Biochemist: The target is a DNA alkylation repair protein from Cyanophyceae, possibly just one domain of it: MVAECLLEEEDELVQKGCGWMLKAASKSYPDDVFKFVLRYQGQLPRSVVRTAIAKLSDSQRQQVLKHKATSC

The starting binder is a nanobody, numbered sequentially along its chain: EVQLVESGGGLVQAGGSLRLSCAASGRPFFLLEMGWFRQAPGKERTFVARINPIGGSTYYADSVKGRFTISRDNAKNTVYLQMNSLKPEDTAIYYCAASLYDGSGGEYDYWGQGTQVTVSS

Here is the predicted structure of the unmutated complex.
């Protein structure tokens, strides 16, 4: 069962699963995960974003971290 | 590459119900915005419903609000359209569509071949 990436803040287990799922997908689809995180990071817990981008390139990680600081 | 295959179309009497399914493959489904469109004979293809990958937020054309429900099952890589209280004007080819987001929103990059829905009076 694939966990949804959309989480209530209080369900820490589901949040960890969402981050892991994004991280795993980034191995084969790094650009897809990068674009998804840029688009939706304002709706994702910080821990999910950090996990999701862990395997992205340094350039992509920096863009996500920079963009997060300026959106909501 | 995303491949989309619709199913569940058919003939149904007015007032009846039908559930369409769309199986997706080729890209991580849980990242995709999914939508349904329809094209009635002699008319342009029009928006029916869409569902975001985050929040499960759904959006509907006014003509189907309250009657149609879009949903997704990420474990099965499938999006559904539950159609209730069907009317003859719902007769159309129904297309599944997917967007791999690149900043523009509302544009769909991948389309299925369509499934016919016919509502008789």
């Amino acid at each position: 069962m694939v966990a949804e990436c959309l989480l209530e803040e209080e369900d820490e287990l589901v949040q960890k699963g969402c981050g892991w799922m994004l991280k795993a997908a980034s191995k084969s689809y790094p650009d897809d995960v990068f674009k998804f995180v840029l688009r939706y990071q304002g709706q994702l817990p910080r821990s999910v974003v950090r996990t999701a981008i862990a395997k992205l390139s340094d350039s992509q990680r920096q863009q996500v971290l920079k963009h997060k600081a300026t959106s909501c | 590459e995303v491949q989309l295959v619709e199913s569940g179309g058919g003939l149904v009497q007015a007032g009846g119900s039908l559930r369409l399914s769309c199986a997706a493959s080729g890209r991580p489904f849980f990242l995709l915005e999914m939508g349904w469109f329809r094209q009635a004979p002699g008319k342009e293809r029009t928006f029916v419903a869409r569902i975001n990958p985050i929040g499960g937020s759904t959006y509907y054309a006014d003509s189907v609000k309250g009657r149609f429900t879009i949903s997704r099952d990420n474990a099965k890589n499938t999006v559904y359209l539950q159609m209730n209280s069907l009317k003859p004007e719902d007769t159309a080819i129904y297309y599944c569509a997917a967007s791999l987001y690149d900043g523009s929103g509302g544009e769909y990059d991948y389309w299925g071949q369509g499934t016919q829905v016919t509502v008789s009076s």

Where does it sit?

Structural biologist: On a largely helical face. In the binder's CDR1, Phe30 rests on the target's Met21, Leu22 and Ala25, while Arg27 forms a salt bridge with target Asp32. CDR2 covers target Leu6, Phe36, Tyr40 and Leu44, and CDR3 reaches Asp32. All structures and outcomes here are inferred by computation, not measured. Each variant is compared with the working design, the best so far.

Biochemist: Take P28T+P53M+S104R. Binder Pro28 lies against target Tyr29, Pro53 against Phe36 and Tyr40, and Ser104 has no lasting contact. What is the expected effect?

Structural biologist: It is expected to diminish binding. No reliable pose emerges. Replacing two prolines may loosen the loops, but the edits cannot be separated.

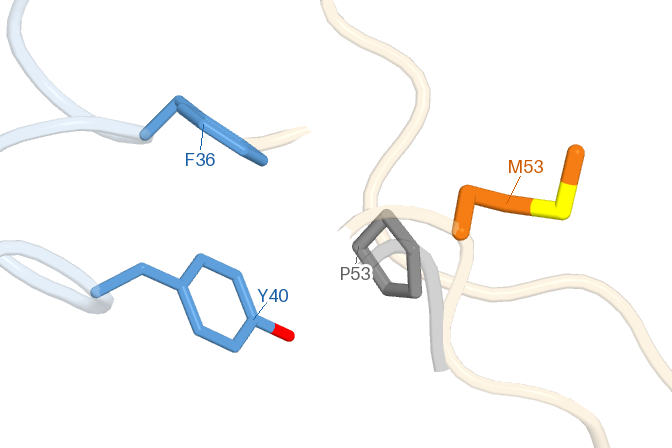
P53M overlaid on the earlier pose near target Phe36 and Tyr40, with the old side chain gray, the new one orange and target residues blue. Throughout, dashed lines are the polar contacts of just the one model drawn; the text counts only contacts that most of the models share.

Biochemist: Is R27I+F30D+I54Y a poorer binder? Arg27 and Phe30 make the contacts you described, and Ile54 touches target Leu6, Phe36, Tyr40 and Leu44.

Structural biologist: Yes, it is predicted to be poorer, and its placement is uncertain. Removing a salt bridge and putting a charge against a hydrophobic patch are both plausible costs.

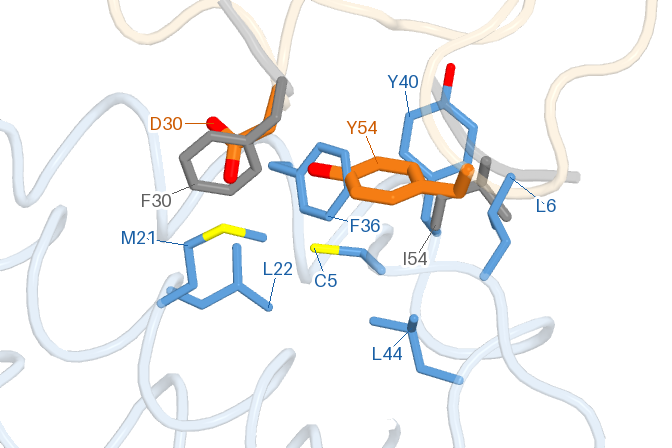
I54Y and F30D overlaid on the earlier pose, near target Leu6, Met21, Leu22 and Phe36.

Biochemist: In G26A+R27M+Y101F, Gly26 has a backbone hydrogen bond to target Tyr29, Arg27 touches Tyr29 and Asp32, and CDR3's Tyr101 grazes Lys35 and Arg39. Is that tolerated?

Structural biologist: No, predicted affinity falls, and the binder finds no definite position. Methionine cannot replace arginine's charge pairing with Asp32, which may contribute.

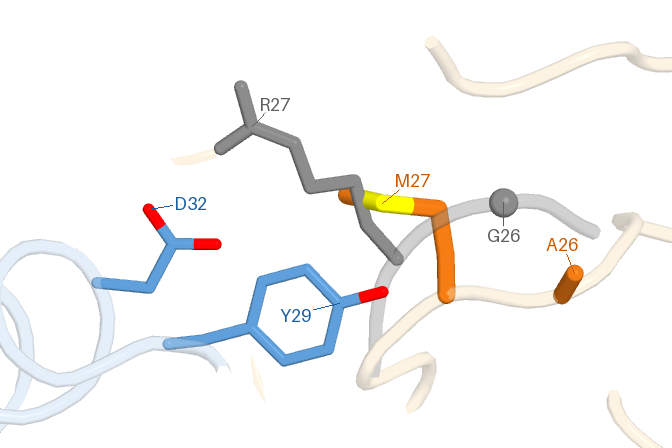
R27M and G26A overlaid on the earlier pose, beside target Tyr29 and Asp32.

Biochemist: Could P53M+Y101F boost binding? Again, Pro53 sits on target Phe36 and Tyr40, and Tyr101 only skims the surface.

Structural biologist: No, predicted binding stays about level. The pose shifts: Phe101 meets target Asp32, Lys35, Phe36 and Tyr40, with a backbone hydrogen bond to Tyr40, and binder Ser57 hydrogen-bonds to Glu8. But Met53 retains only Phe36, Leu31 loses Asp32, and Ile54 loses Tyr40 and Leu44. Gains and losses seem to cancel, so we still have the starting design.

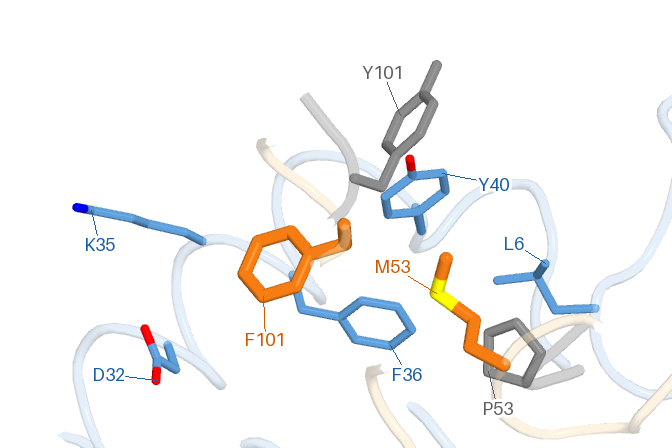
Y101F and P53M near target Asp32, Lys35, Phe36 and Tyr40, with the old binder overlaid on the new pose.

Biochemist: Would you keep N52L+S57P or drop it? In CDR2, Asn52 brushes target Tyr40 and Ser57 has no consistent partner.

Structural biologist: Keep it; predicted binding improves greatly, making this the working design. Leu52 settles on target Leu6, and Pro57 on Glu4, Cys5 and Leu6. The pose moves, taking Ile54 off Tyr40 and Leu44. Two small polar residues give way to nonpolar cover for this target loop, and proline may also stiffen CDR2. They probably explain the gain together, though their shares are unknown.

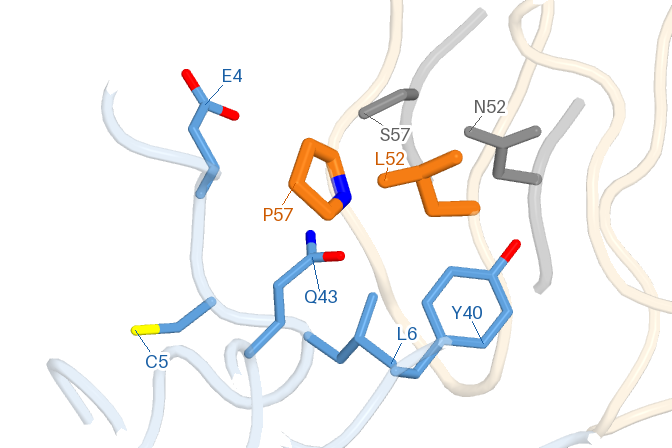
S57P and N52L with target Glu4, Cys5, Leu6 and Tyr40.

Biochemist: What should L31K+G56R+Y101N do? Leu31 touches target Asp32, Val33 and Phe36, and Gly56 grazes Leu6. Tyr101 now lies along Asp32, Lys35 and Phe36, hydrogen-bonding to Asp32.

Structural biologist: It should sharply diminish predicted binding. No trustworthy pose remains. Both side chains that covered Phe36 become polar, a likely penalty.

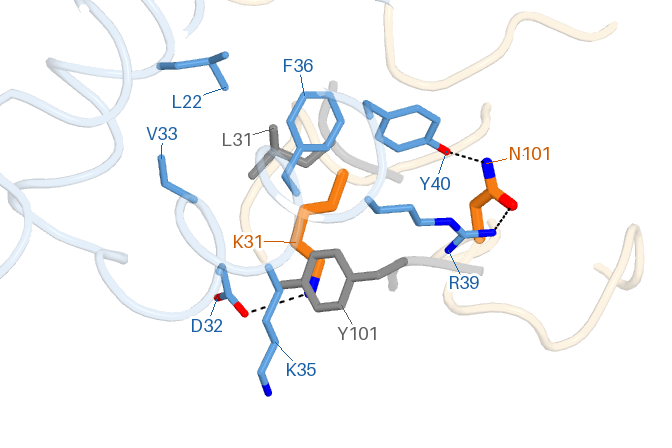
L31K and Y101N near target Asp32, Val33, Lys35 and Phe36.

Biochemist: Does L100M+Y101F bind more poorly? Leu100 currently has no stable contact, and Tyr101 has those same three target partners.

Structural biologist: No, it is predicted to be about equivalent, and is not carried forward. Met100 reaches target Asp32, while Phe101 keeps only Lys35. Methionine may compensate, or the lost hydrogen bond may be worth little.

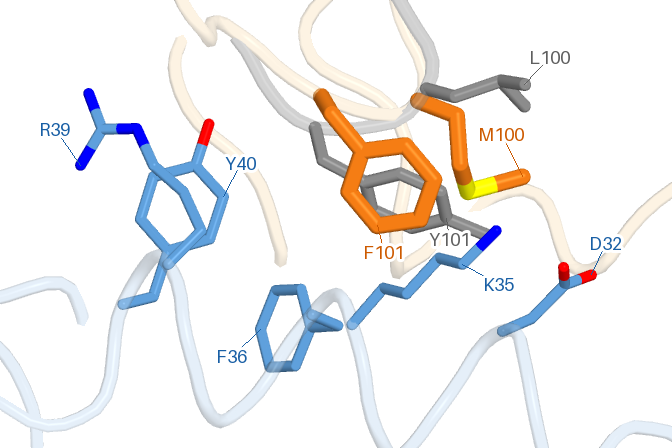
Y101F and L100M near target Asp32, Lys35 and Phe36.

Biochemist: Is E33L+Y101F+G103L tolerated? Binder Glu33 just reaches target Tyr40, Tyr101 is as before, and Gly103 holds nothing steadily.

Structural biologist: Yes, and predicted affinity even improves, so this becomes the working design. Phe101 lies on target Asp32, Lys35 and Phe36 without the hydrogen bond. Leu33 hardly meets Tyr40, Leu103 finds no regular partner, and Leu31 loses target Val33. The contacts do not explain the gain, and no single edit can be credited.

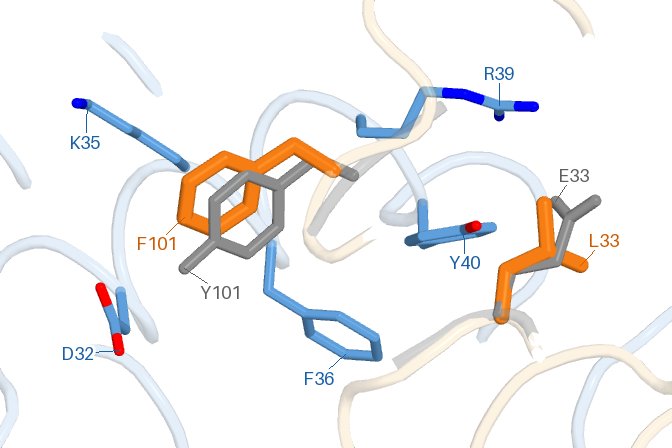
Y101F and E33L near target Asp32, Lys35, Phe36 and Tyr40.

Biochemist: Could G26D+P53V+F101M strengthen binding? Gly26 now skims target Tyr29, Pro53 touches Leu6, Phe36 and Tyr40, and Phe101 covers Asp32, Lys35 and Phe36.

Structural biologist: No, predicted binding drops steeply, with no settled pose. Both rings beside Phe36 are replaced, perhaps spoiling the fit there.

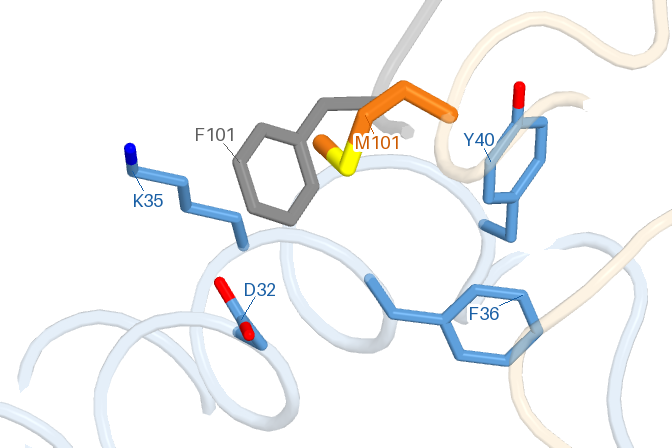
F101M with target Asp32, Lys35, Phe36 and Tyr40.

Biochemist: Keep or drop G56N+L100I? Gly56 and Leu100 make only glancing contact, with target Leu6 and Asp32 respectively.

Structural biologist: Drop it; predicted binding suffers badly, and the placement becomes unreliable. Such light contacts do not account for that. The loops may need glycine's flexibility or dislike isoleucine's branching near the backbone.

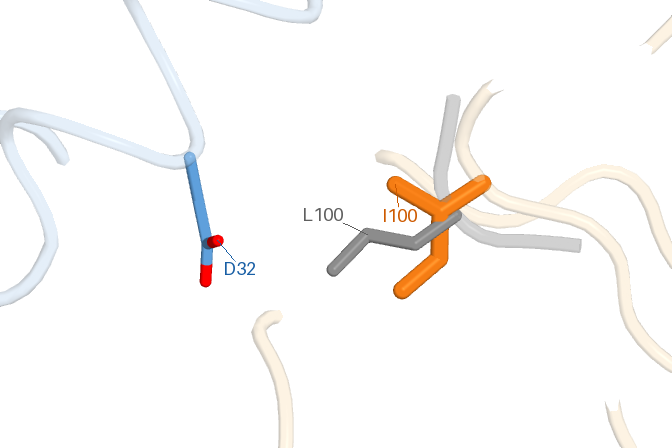
L100I beside target Asp32.

Biochemist: What do you expect from P57V+F101D+D102Y? Pro57 covers target Glu4, Cys5 and Leu6, Phe101 covers Asp32, Lys35 and Phe36, and Asp102 forms a salt bridge with Arg39.

Structural biologist: Weaker predicted binding. Asp101 gains a salt bridge to target Lys35, Tyr102 touches Phe36, Arg39 and Tyr40, and Leu31 regains Val33. However, Val57 retains only Glu4, Pro53 loses Leu6, and the Arg39 bridge is gone. The new contacts apparently do not repay those losses and the missing ring at 101.

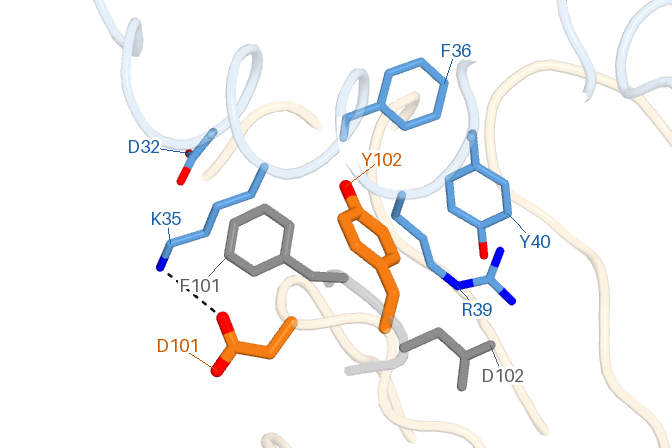
D102Y and F101D with target Lys35, Phe36, Arg39 and Tyr40.

Biochemist: Is G26K+L31F+L52Q a poorer binder? Gly26 is just within reach of target Tyr29, Leu31 touches Asp32 and Phe36, and Leu52 rests on Leu6.

Structural biologist: Yes, far poorer in the prediction, with no convincing pose. Glutamine returns a polar group to the Leu6 contact, and phenylalanine may crowd position 31.

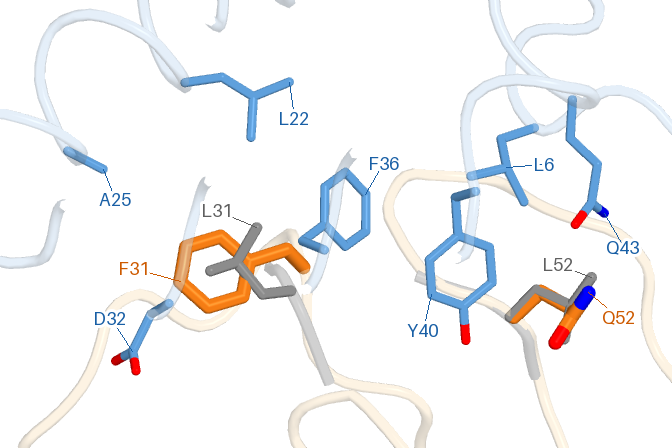
L31F and L52Q near target Leu6, Asp32 and Phe36.

Biochemist: Is P53W+P57K+Y59N tolerated? Pro53 bridges target Leu6, Phe36 and Tyr40, Pro57 spans Glu4 to Leu6, and Tyr59 hydrogen-bonds to Glu4.

Structural biologist: No, much of the predicted affinity is lost, and the binder's position is unresolved. All three residues touch the same target loop, so its grip there may be dismantled.

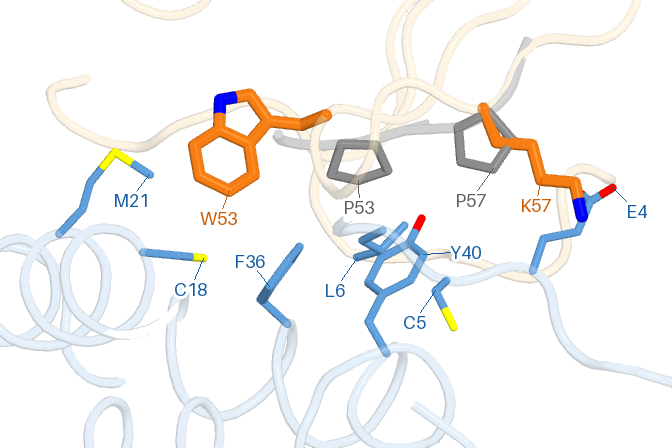
P53W and P57K overlaid on the earlier pose, near target Glu4, Cys5, Leu6 and Phe36.

Biochemist: Could F30Y+L52F+P53D improve binding? Phe30 sits on target Met21, Leu22 and Ala25, Leu52 on Leu6, and Pro53 on Leu6, Phe36 and Tyr40.

Structural biologist: No, predicted binding is much reduced, and no dependable pose appears. Burying aspartate among nonpolar side chains is one likely cost; the two larger aromatics may add others.

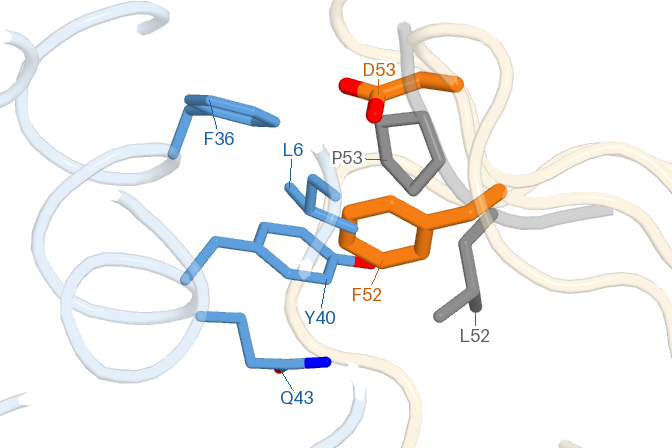
L52F and P53D overlaid on the earlier pose, near target Leu6, Phe36 and Tyr40.

Biochemist: Would you keep P28W+I54W? Pro28 leans on target Tyr29, and Ile54 now on Cys18 and Phe36.

Structural biologist: Drop it; predicted binding suffers heavily. Trp28 touches target Ala24, Ala25 and Tyr29, and Trp54 reaches Leu7, Cys18, Leu22, Phe36 and Leu44. But the pose shifts. Although Leu31 and Phe101 gain neighbours, Arg27 loses its salt bridge and Phe30 leaves Leu22 and Ala25. The bulky rings seem to add contact by displacing better-fitting anchors.

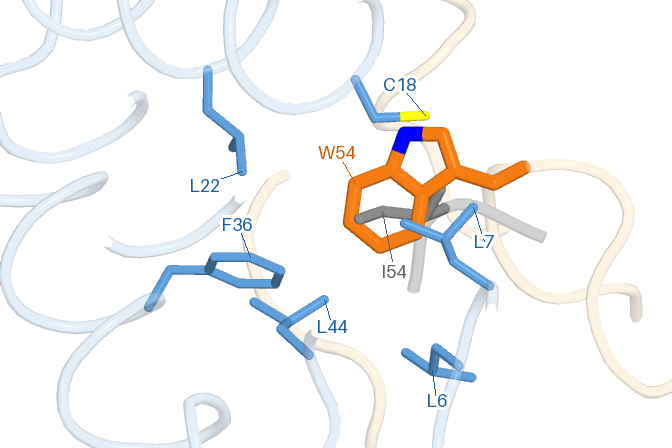
I54W among target Leu7, Cys18, Leu22, Phe36 and Leu44.

Biochemist: What is the expected effect of P53M+P57S+F101L? Both prolines touch target Leu6, while Pro53 and Phe101 share Phe36.

Structural biologist: A large predicted loss, with no clear pose. Met53 appeared in a level variant earlier, but before CDR2 was remodelled. Here, undoing Pro57 and removing the aromatic ring at 101 may matter as well.

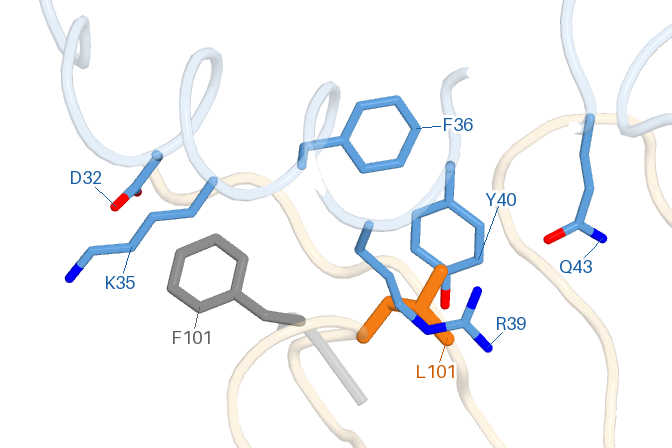
F101L overlaid on the earlier pose, near target Asp32, Lys35 and Phe36.

Biochemist: Does L33V+P57K+D102W bind more poorly? Leu33 grazes target Tyr40, Pro57 covers Glu4 to Leu6, and Asp102 pairs with Arg39.

Structural biologist: Yes, it is predicted to be far poorer, and cannot be placed with confidence. It plausibly sacrifices both the proline's close fit and the Arg39 salt bridge.

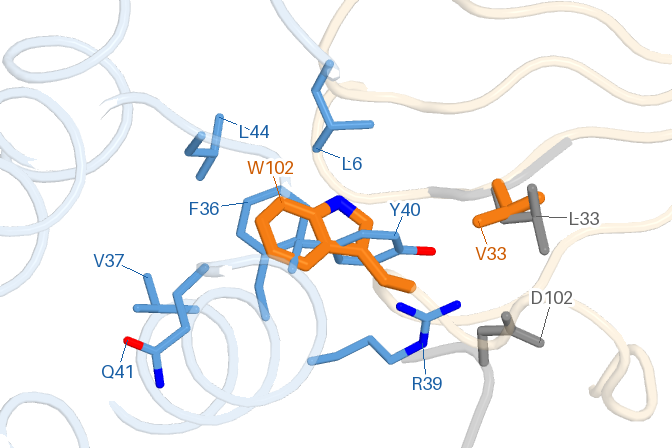
D102W and L33V overlaid on the earlier pose, near target Phe36, Arg39 and Tyr40.

Biochemist: Which design is best overall?

Structural biologist: The one carrying E33L+N52L+S57P+Y101F+G103L, with a confidently modelled interface and far better predicted binding than the start: EVQLVESGGGLVQAGGSLRLSCAASGRPFFLLLMGWFRQAPGKERTFVARILPIGGPTYYADSVKGRFTISRDNAKNTVYLQMNSLKPEDTAIYYCAASLFDLSGGEYDYWGQGTQVTVSS

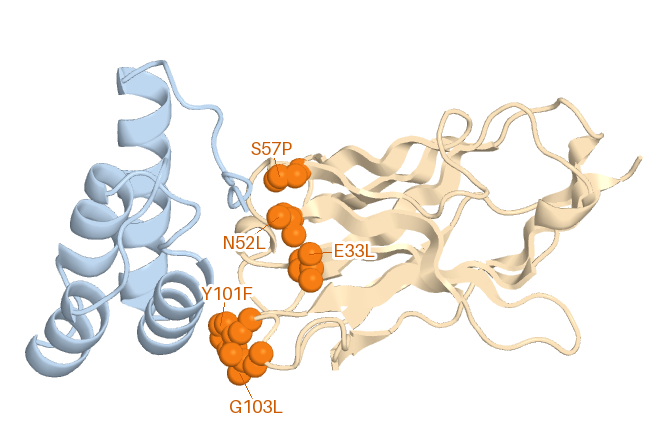
The final complex, target pale blue and binder pale orange, with side chains that differ from the start as orange spheres.

Biochemist: So what does this target want from a binder?

Structural biologist: The predictions favor snug nonpolar cover of its Leu6 and Phe36. Binder Leu52, Pro53 and Pro57 gather around Leu6, while Leu31, Pro53, Ile54 and an aromatic ring at 101 surround Phe36. Phe30 covers the target's Met21, Leu22 and Ala25, and Pro28 meets Tyr29. Matched polar partners complete the interface: binder Arg27 for Asp32, Asp102 for Arg39, and Tyr59 for Glu4.

They disfavor charged or polar replacements on the nonpolar patches, bulky rings that displace the pose, and variants that give up Pro57 or either salt bridge. Even lightly touching positions need care, as G56N+L100I suggests. Since every variant combines edits, these preferences are inferred from combinations, and more contact alone does not mean better predicted binding.